A binder to this site on the bacterial PTS mannose transporter subunit IIAB faces a mixed chemical problem: nonpolar side chains, charged groups and the exposed backbone of loops share one surface, and each calls for a different kind of partner.

Target sequence: MNLSENNIFLNLNVESRDELFDFLSSNAFKHNYVNDIKKTMEAFIDREKESSTGLIDGFAIPHAKDDAVITPTVFFAKLAKPIEWETFDESNVQYVFALFVPKNEAGTTHIMMISKLATALMEDDFKNEIKASTDINKIISLISKEMTREVLV

Starting minibinder, 68 residues: MDEIVLNMTDDELDRLLLMLVQLLDDETFRDVIFAIQRGREPELTDEEIERKFEYYVRRRDERRRRHR

The predicted pose of the binder on its target:
């Protein structure tokens, strides 16, 4: 996966989860990662309806699995303020790894992305560094290391 | 097998599996838990791993009911 500063949003001002999904879908469209903003946003919203993707410690891994996705992509957003999101520990969400996956890659690429990120979130060092850093290049490096790490699943 | 997953404590693995069962569909989670458990405990039977799969699905479903 090839990450750049286009994939990283620091101090992002949104008031709600739907506003976040609109922002992320619009940016993915701008960079040709998706070909339809509305379908992408609806894919995020529909996935949340099945069950929340909010986790612990202010993290969430929302994901859009849809034919509108051209290129498998991960965005990282550090929100200016935590927003309401159902989570395991009742915390609000401030740190978002948003995944975009074409439907035809749902069984391979999607599983790899989720498994690598979930495993990374078990590591205190990764969480602490990603929360503390304001350096986009450092954040790219941290995420890229996890996304290229070998996983046997 | 990811070396981080192989070297996790049982408590850390429990937390990871609770995240994965929430994030993956059931068929995918089943494949993942089989791969993980075989790498960590190769003596487990398919039936024992299937019971672990069912255990995490039940815990997920209990959490969802509490948050509805």
């Amino acid at each position: 996966m090839n990450l750049s500063e286009n994939n990283i949003f620091l101090n992002l001002n949104v008031e709600s989860r739907d506003e976040l999904f609109d922002f992320l879908s619009s940016n993915a469209f701008k960079h040709n990662y998706v070909n339809d903003i509305k379908k992408t946003m609806e894919a995020f919203i529909d996935r949340e309806k099945e069950s929340s993707t909010g986790l612990i410690d202010g993290f969430a891994i929302p994901h859009a699995k849809d034919d509108a996705v051209i290129t498998p992509t991960v965005f990282f957003a550090k929100l200016a303020k935590p927003i309401e999101w159902e989570t395991f520990d009742e915390s609000n969400v401030q740190y978002v790894f948003a995944l975009f996956v074409p439907k035809n890659e749902a069984g391979t690429t999607h599983i790899m992305m989720i498994s690598k990120l979930a495993t990374a979130l078990m590591e205190d060092d990764f969480k602490n560094e990603i929360k503390a850093s304001t350096d986009i290049n450092k954040i790219i490096s941290l995420i890229s290391k996890e996304m290229t790490r070998e996983v046997l699943v | 097998m990811d070396e981080i997953v192989l070297n996790m404590t049982d408590d850390e693995l429990d937390r990871l599996l609770l995240m994965l069962v929430q994030l993956l569909d059931d068929e995918t989670f089943r494949d993942v838990i089989f791969a993980i458990q075989r790498g960590r405990e190769p003596e487990l039977t398919d039936e024992e791993i299937e019971r672990k799969f069912e255990y995490y699905v039940r815990r997920r479903d209990e959490r969802r009911r509490r948050h509805r």

At the start, the binder's second helix lies against target L55, I61, I114, A118 and M122. Its N-terminus meets the target's C-terminal tail, and its fourth helix reaches target S51, E86 and F88. All structures and effects on binding here are computed estimates, plausible but not measured. Each design is compared with the baseline, the best variant up to that point.

## Design 1: D2→E

Following D2→E, predicted affinity is maintained relative to the starting binder. The longer acid keeps the salt bridge to target R149 and adds packing against V151, while binder I4 loses touch with target T119. The mutation is not carried forward.

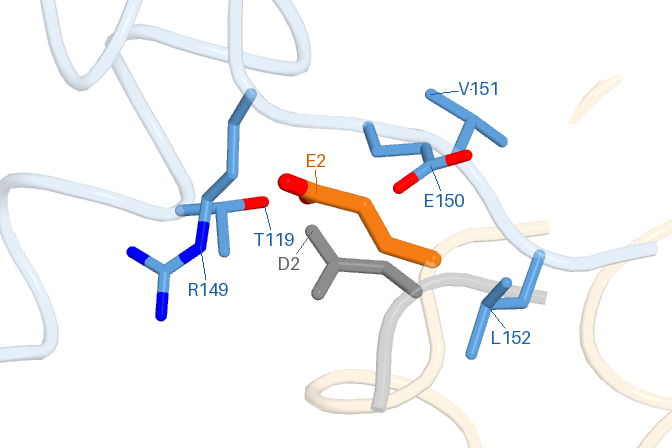
D2→E near target R149 and V151, with the old side chain gray, the new one orange and target residues blue. Here and below, any dashes link polar atoms that lie close in one sampled model; the text follows the consensus of the predictions, so the two can differ.

## Design 2: I4→R

I4→R is predicted to yield a far tighter binder. Isoleucine, in the first helix, rests against target T119, E123 and R149. Arginine keeps the last two contacts and forms a salt bridge with target E146. That pairing apparently outweighs both the nearby positive charge of R149 and the loss of its bridge to binder D2. This design becomes the baseline.

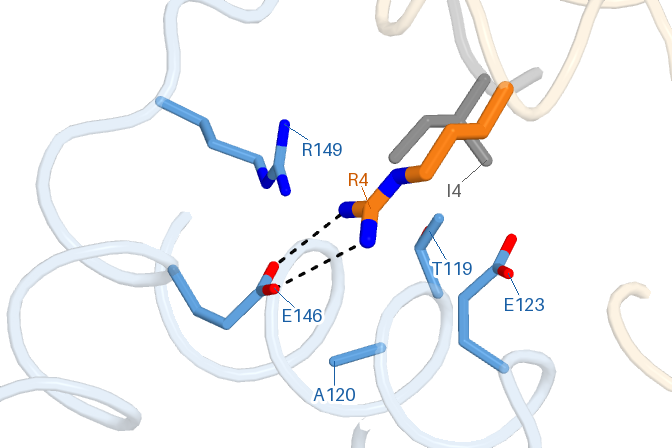
I4→R beside target E123, E146 and R149.

## Design 3: R4→Q

According to the structural model, R4→Q decreases binding. Glutamine is polar but neutral, and it trades arginine's contacts, including the bridge to target E146, for packing on T119. Binder D2 pairs with target R149 again and binder E3 reaches target L152, without making up the difference. R4 stays.

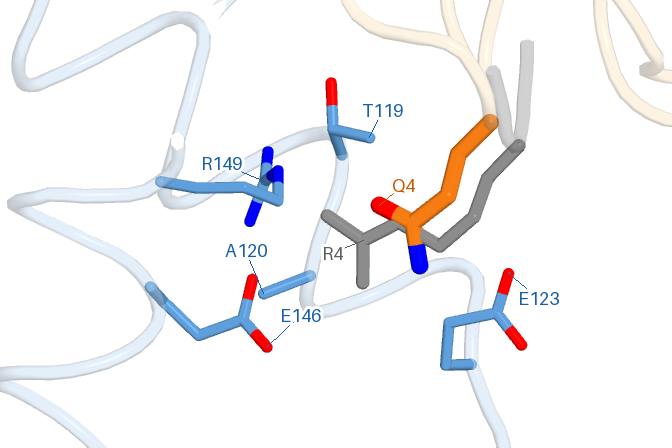
R4→Q with target T119, E123, E146 and R149.

## Design 4: R4→Y

R4→Y is expected to leave the binder holding the target far less tightly. The aromatic ring lies against target R149 alone and offers E146 no countercharge. In the second helix, binder R15 and L20 also lose their respective contacts with target M122 and A118.

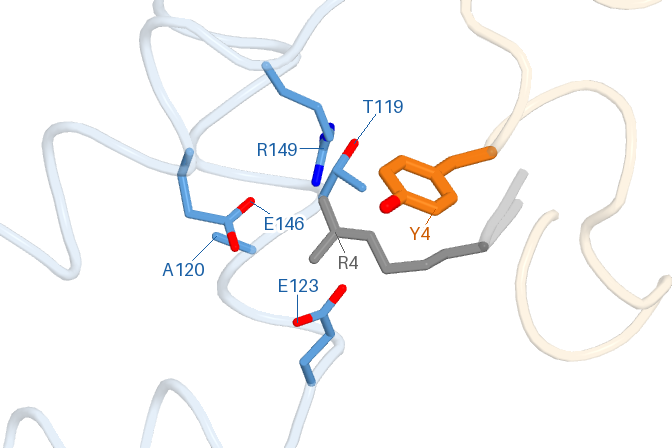
R4→Y near target E123, E146 and R149.

## Design 5: D31→I

The D31→I variant's affinity is estimated to be higher than the baseline's. Neither side chain at this third-helix position touches the target consistently, so the effect is presumably indirect. Binder M1 and A35 now pack against target L152, and binder D2 makes a backbone-to-backbone hydrogen bond with target E150. I31 joins R4 in the baseline.

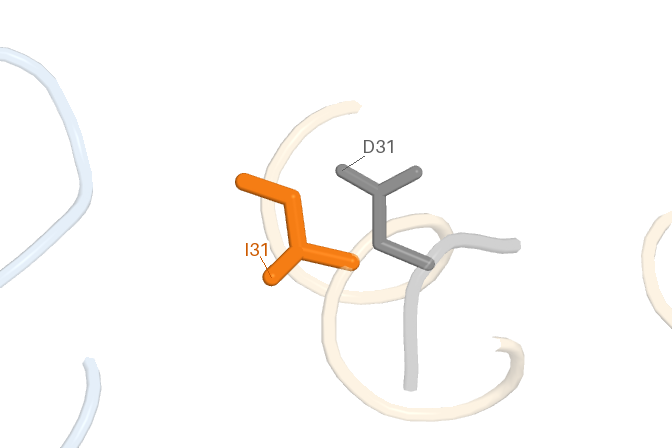
D31→I, with no target residue near enough to draw.

## Design 6: D2→N

Modelled binding after D2→N is reduced. The neutral amide only grazes the target, and the backbone hydrogen bond to target E150 disappears. Since glutamate is tolerated here in the starting binder, negative charge near target R149 may be useful even without a steady salt bridge. D2 is retained.

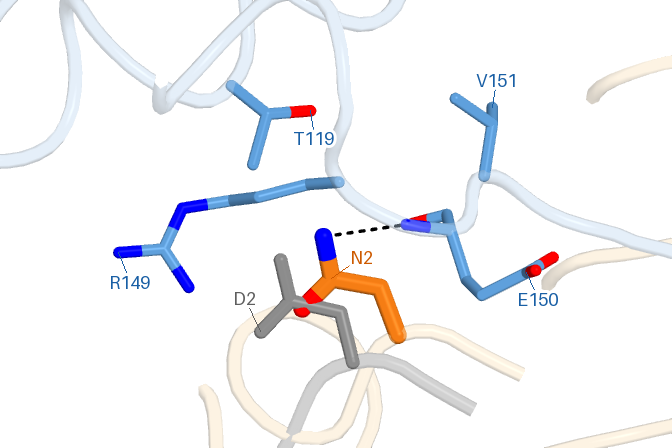
D2→N beside target R149, E150 and V151.

## Design 7: R4→I

Following R4→I, computed affinity falls sharply from the baseline. The restored isoleucine packs against target T119 and R149 but cannot pair with E146, and several contacts elsewhere lapse. Arginine's advantage thus persists with I31 present.

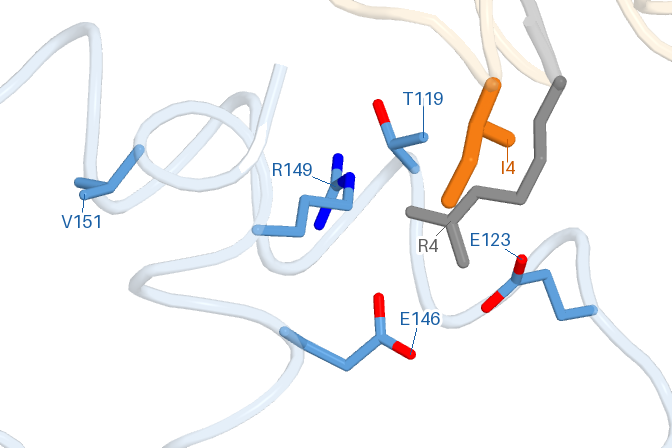
R4→I with target T119, E146 and R149.

## Design 8: M19→A

Applied to this binder, M19→A yields a looser predicted complex. Methionine extends from the second helix to target L55, I56, F88, A118 and M122, whereas alanine merely brushes L55 and F88. A methyl group is probably too short to cover this nonpolar patch, and M19 stays.

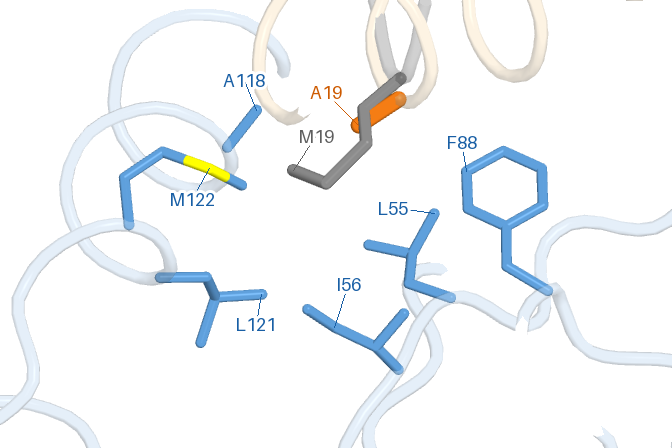
M19→A among target L55, I56, F88, A118 and M122.

## Design 9: L23→Y

In the model, L23→Y greatly decreases binding. At the end of the second helix, leucine nestles among target T53, L55, I61 and I114 while its backbone hydrogen-bonds to target R47 and H63. Tyrosine keeps the packing partners and bonds to the backbone of T53, but loses both original hydrogen bonds. Binder Q22 also lets go of target S52, suggesting that the bulky ring displaces the helix end.

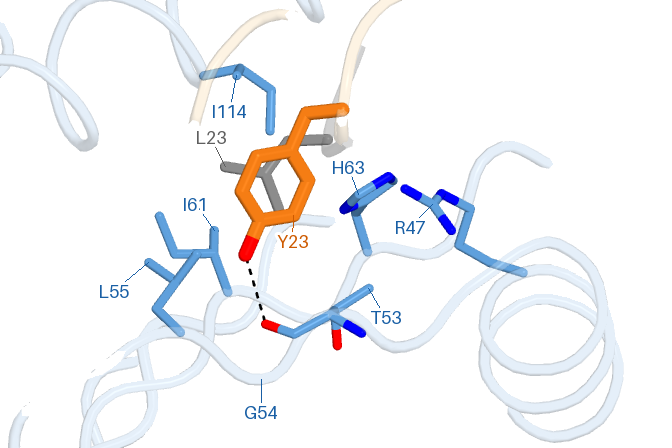
L23→Y among target R47, T53, L55, I61, H63 and I114.

## Design 10: R4→T

R4→T probably leaves the binder much more weakly bound, by the model's estimate. Threonine touches target T119 and hydrogen-bonds to R149, but is short and uncharged. Like every other substitute for arginine here, it lacks the bridge to target E146.

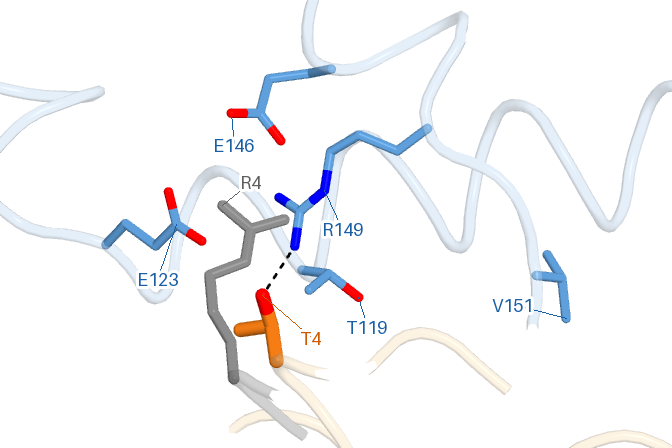
R4→T near target T119, E146 and R149.

## Design 11: M1→W

The estimated affinity of the M1→W variant is lower than the baseline's. Methionine's packing against target L152 gives way to a backbone hydrogen bond with that residue and a contact with target S115. Binder D2 and A35 lose their hold on the target's tail, perhaps because it shifts to accommodate the indole.

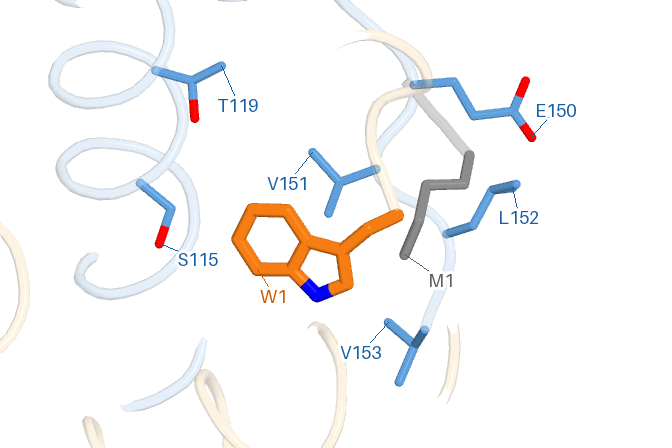
M1→W beside target S115, E150 and L152.

## Design 12: R63→M

After R63→M, predicted binding is reduced. Both side chains lie against target F88 from the fourth helix, and only the contact between binder A35 and target L152 is lost. A cation may suit the aromatic ring better, but the contacts do not settle the cause.

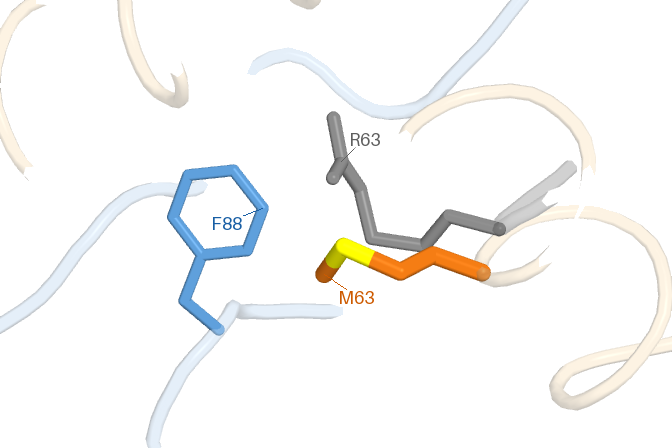
R63→M next to target F88.

## Design 13: T9→S

With T9→S, computed affinity stays near the baseline. This binder loop position has no lasting target contact with either threonine or serine. Binder M1 parts from target L152 at no evident cost, and the baseline keeps T9.

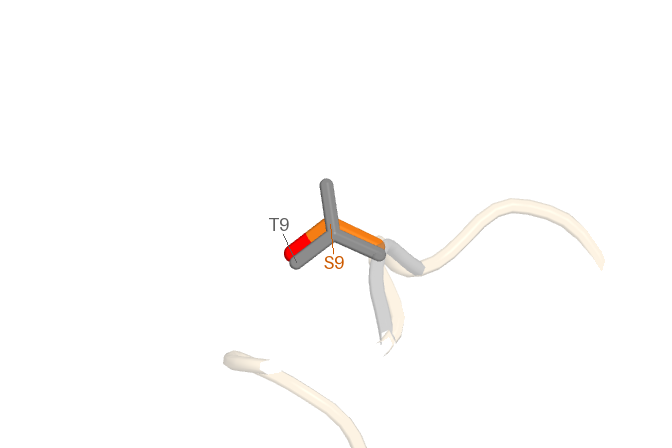
T9→S, with no target residue within drawing distance.

## Design 14: L23→A

L23→A is predicted to yield a far looser binder. Alanine preserves the backbone hydrogen bonds to target R47 and H63 but gives up packing against T53, L55, I61 and I114. Taken with the tyrosine result, this suggests that the position must supply both nonpolar filling and backbone bonding, as leucine does.

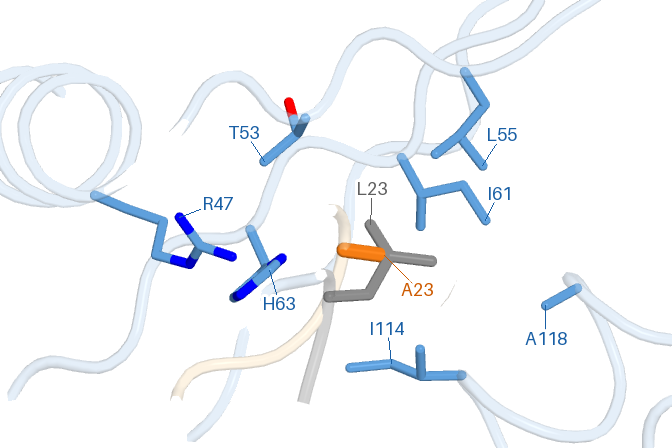
L23→A among target R47, T53, L55, I61, H63 and I114.

## Design 15: T28→S

According to the model, T28→S increases binding. This third-helix residue touches target I111 with or without its methyl group. Binder L23 gains packing against target H63, while binder D2 loses its backbone bond to target E150. The smaller side chain may let the neighbouring helix settle better, though the contacts offer only a hint. S28 enters the baseline.

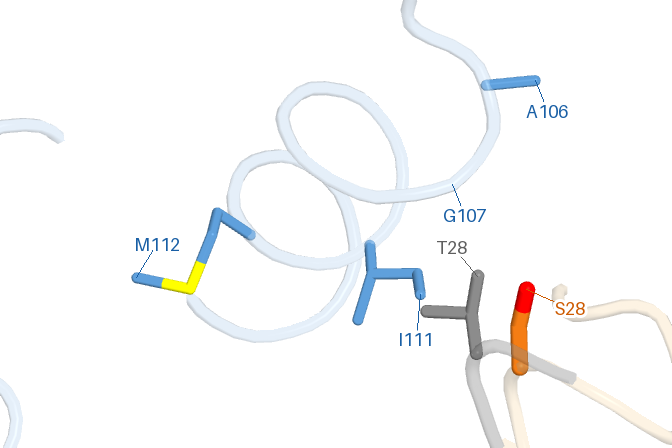
T28→S near target I111 and M112.

## Design 16: M19→L

M19→L is expected to leave the binder holding the target about as tightly. Leucine keeps target L55 and exchanges A118 and M122 for F88. Unlike alanine, it seems to supply enough nonpolar bulk, even though binder E12, Q22 and R64 each lose an interaction. The baseline keeps M19.

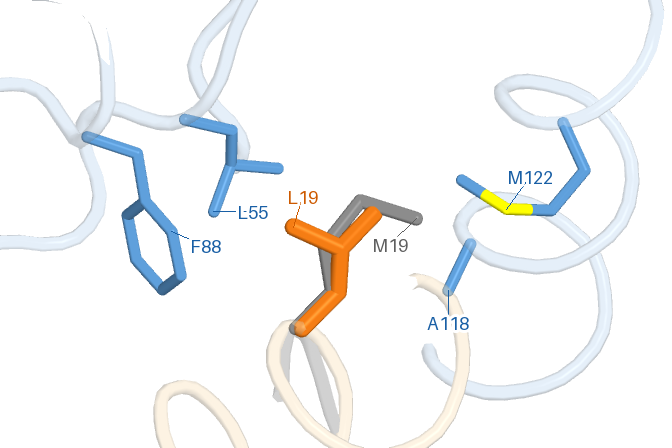
M19→L among target L55, F88, A118 and M122.

## Design 17: L16→R

The L16→R variant's affinity is estimated to be below the baseline's. Leucine, in the second helix, covers target A118 and M122. Arginine keeps M122 and hydrogen-bonds to target T119 and the backbone of S115, but leaves A118. The new bonds probably fail to repay the cost of bringing a charge onto a nonpolar surface.

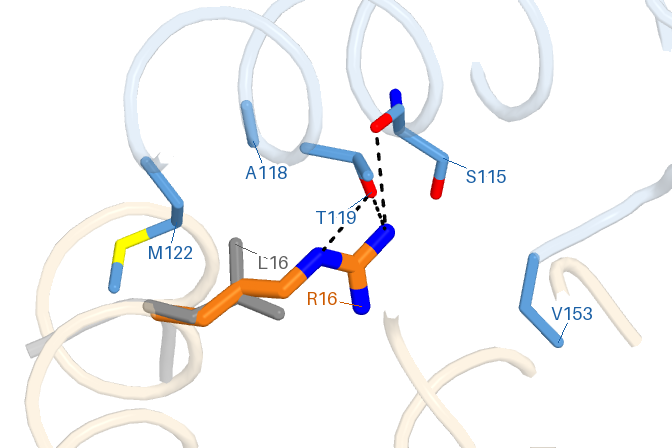
L16→R beside target S115, A118, T119 and M122.

## The resulting binder

The best design carries I4→R/D31→I/T28→S. It is predicted to bind far better than the start, and its interface is modelled with confidence.

Final sequence: MDERVLNMTDDELDRLLLMLVQLLDDESFRIVIFAIQRGREPELTDEEIERKFEYYVRRRDERRRRHR

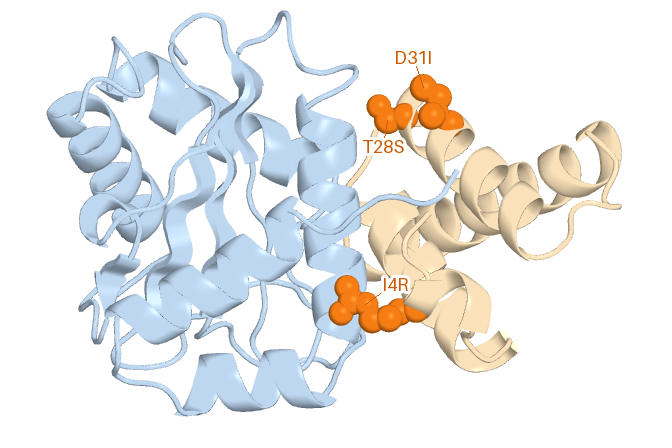
The final complex, with the target pale blue, the binder pale orange and the side chains of I4→R/D31→I/T28→S as orange spheres.

The predictions favor a nonpolar face on the binder's second helix: leucine at 16 against target A118 and M122, methionine or leucine at 19 against target L55, and leucine at 23, filling its pocket while its backbone bonds to target R47 and H63. Around this core they favor arginine at binder position 4 to pair with target E146, methionine at 1 and an acid at 2 near the target's tail, and arginine at 63 against target F88. Serine is preferred to threonine at binder position 28, and isoleucine to aspartate at 31, for less certain reasons.

They disfavor truncating binder positions 19 or 23 to alanine, placing a large aromatic ring at 1 or 23, introducing arginine at 16, and removing the charge at 2, 4 or 63. The largest predicted penalties come from replacing binder R4 or L23.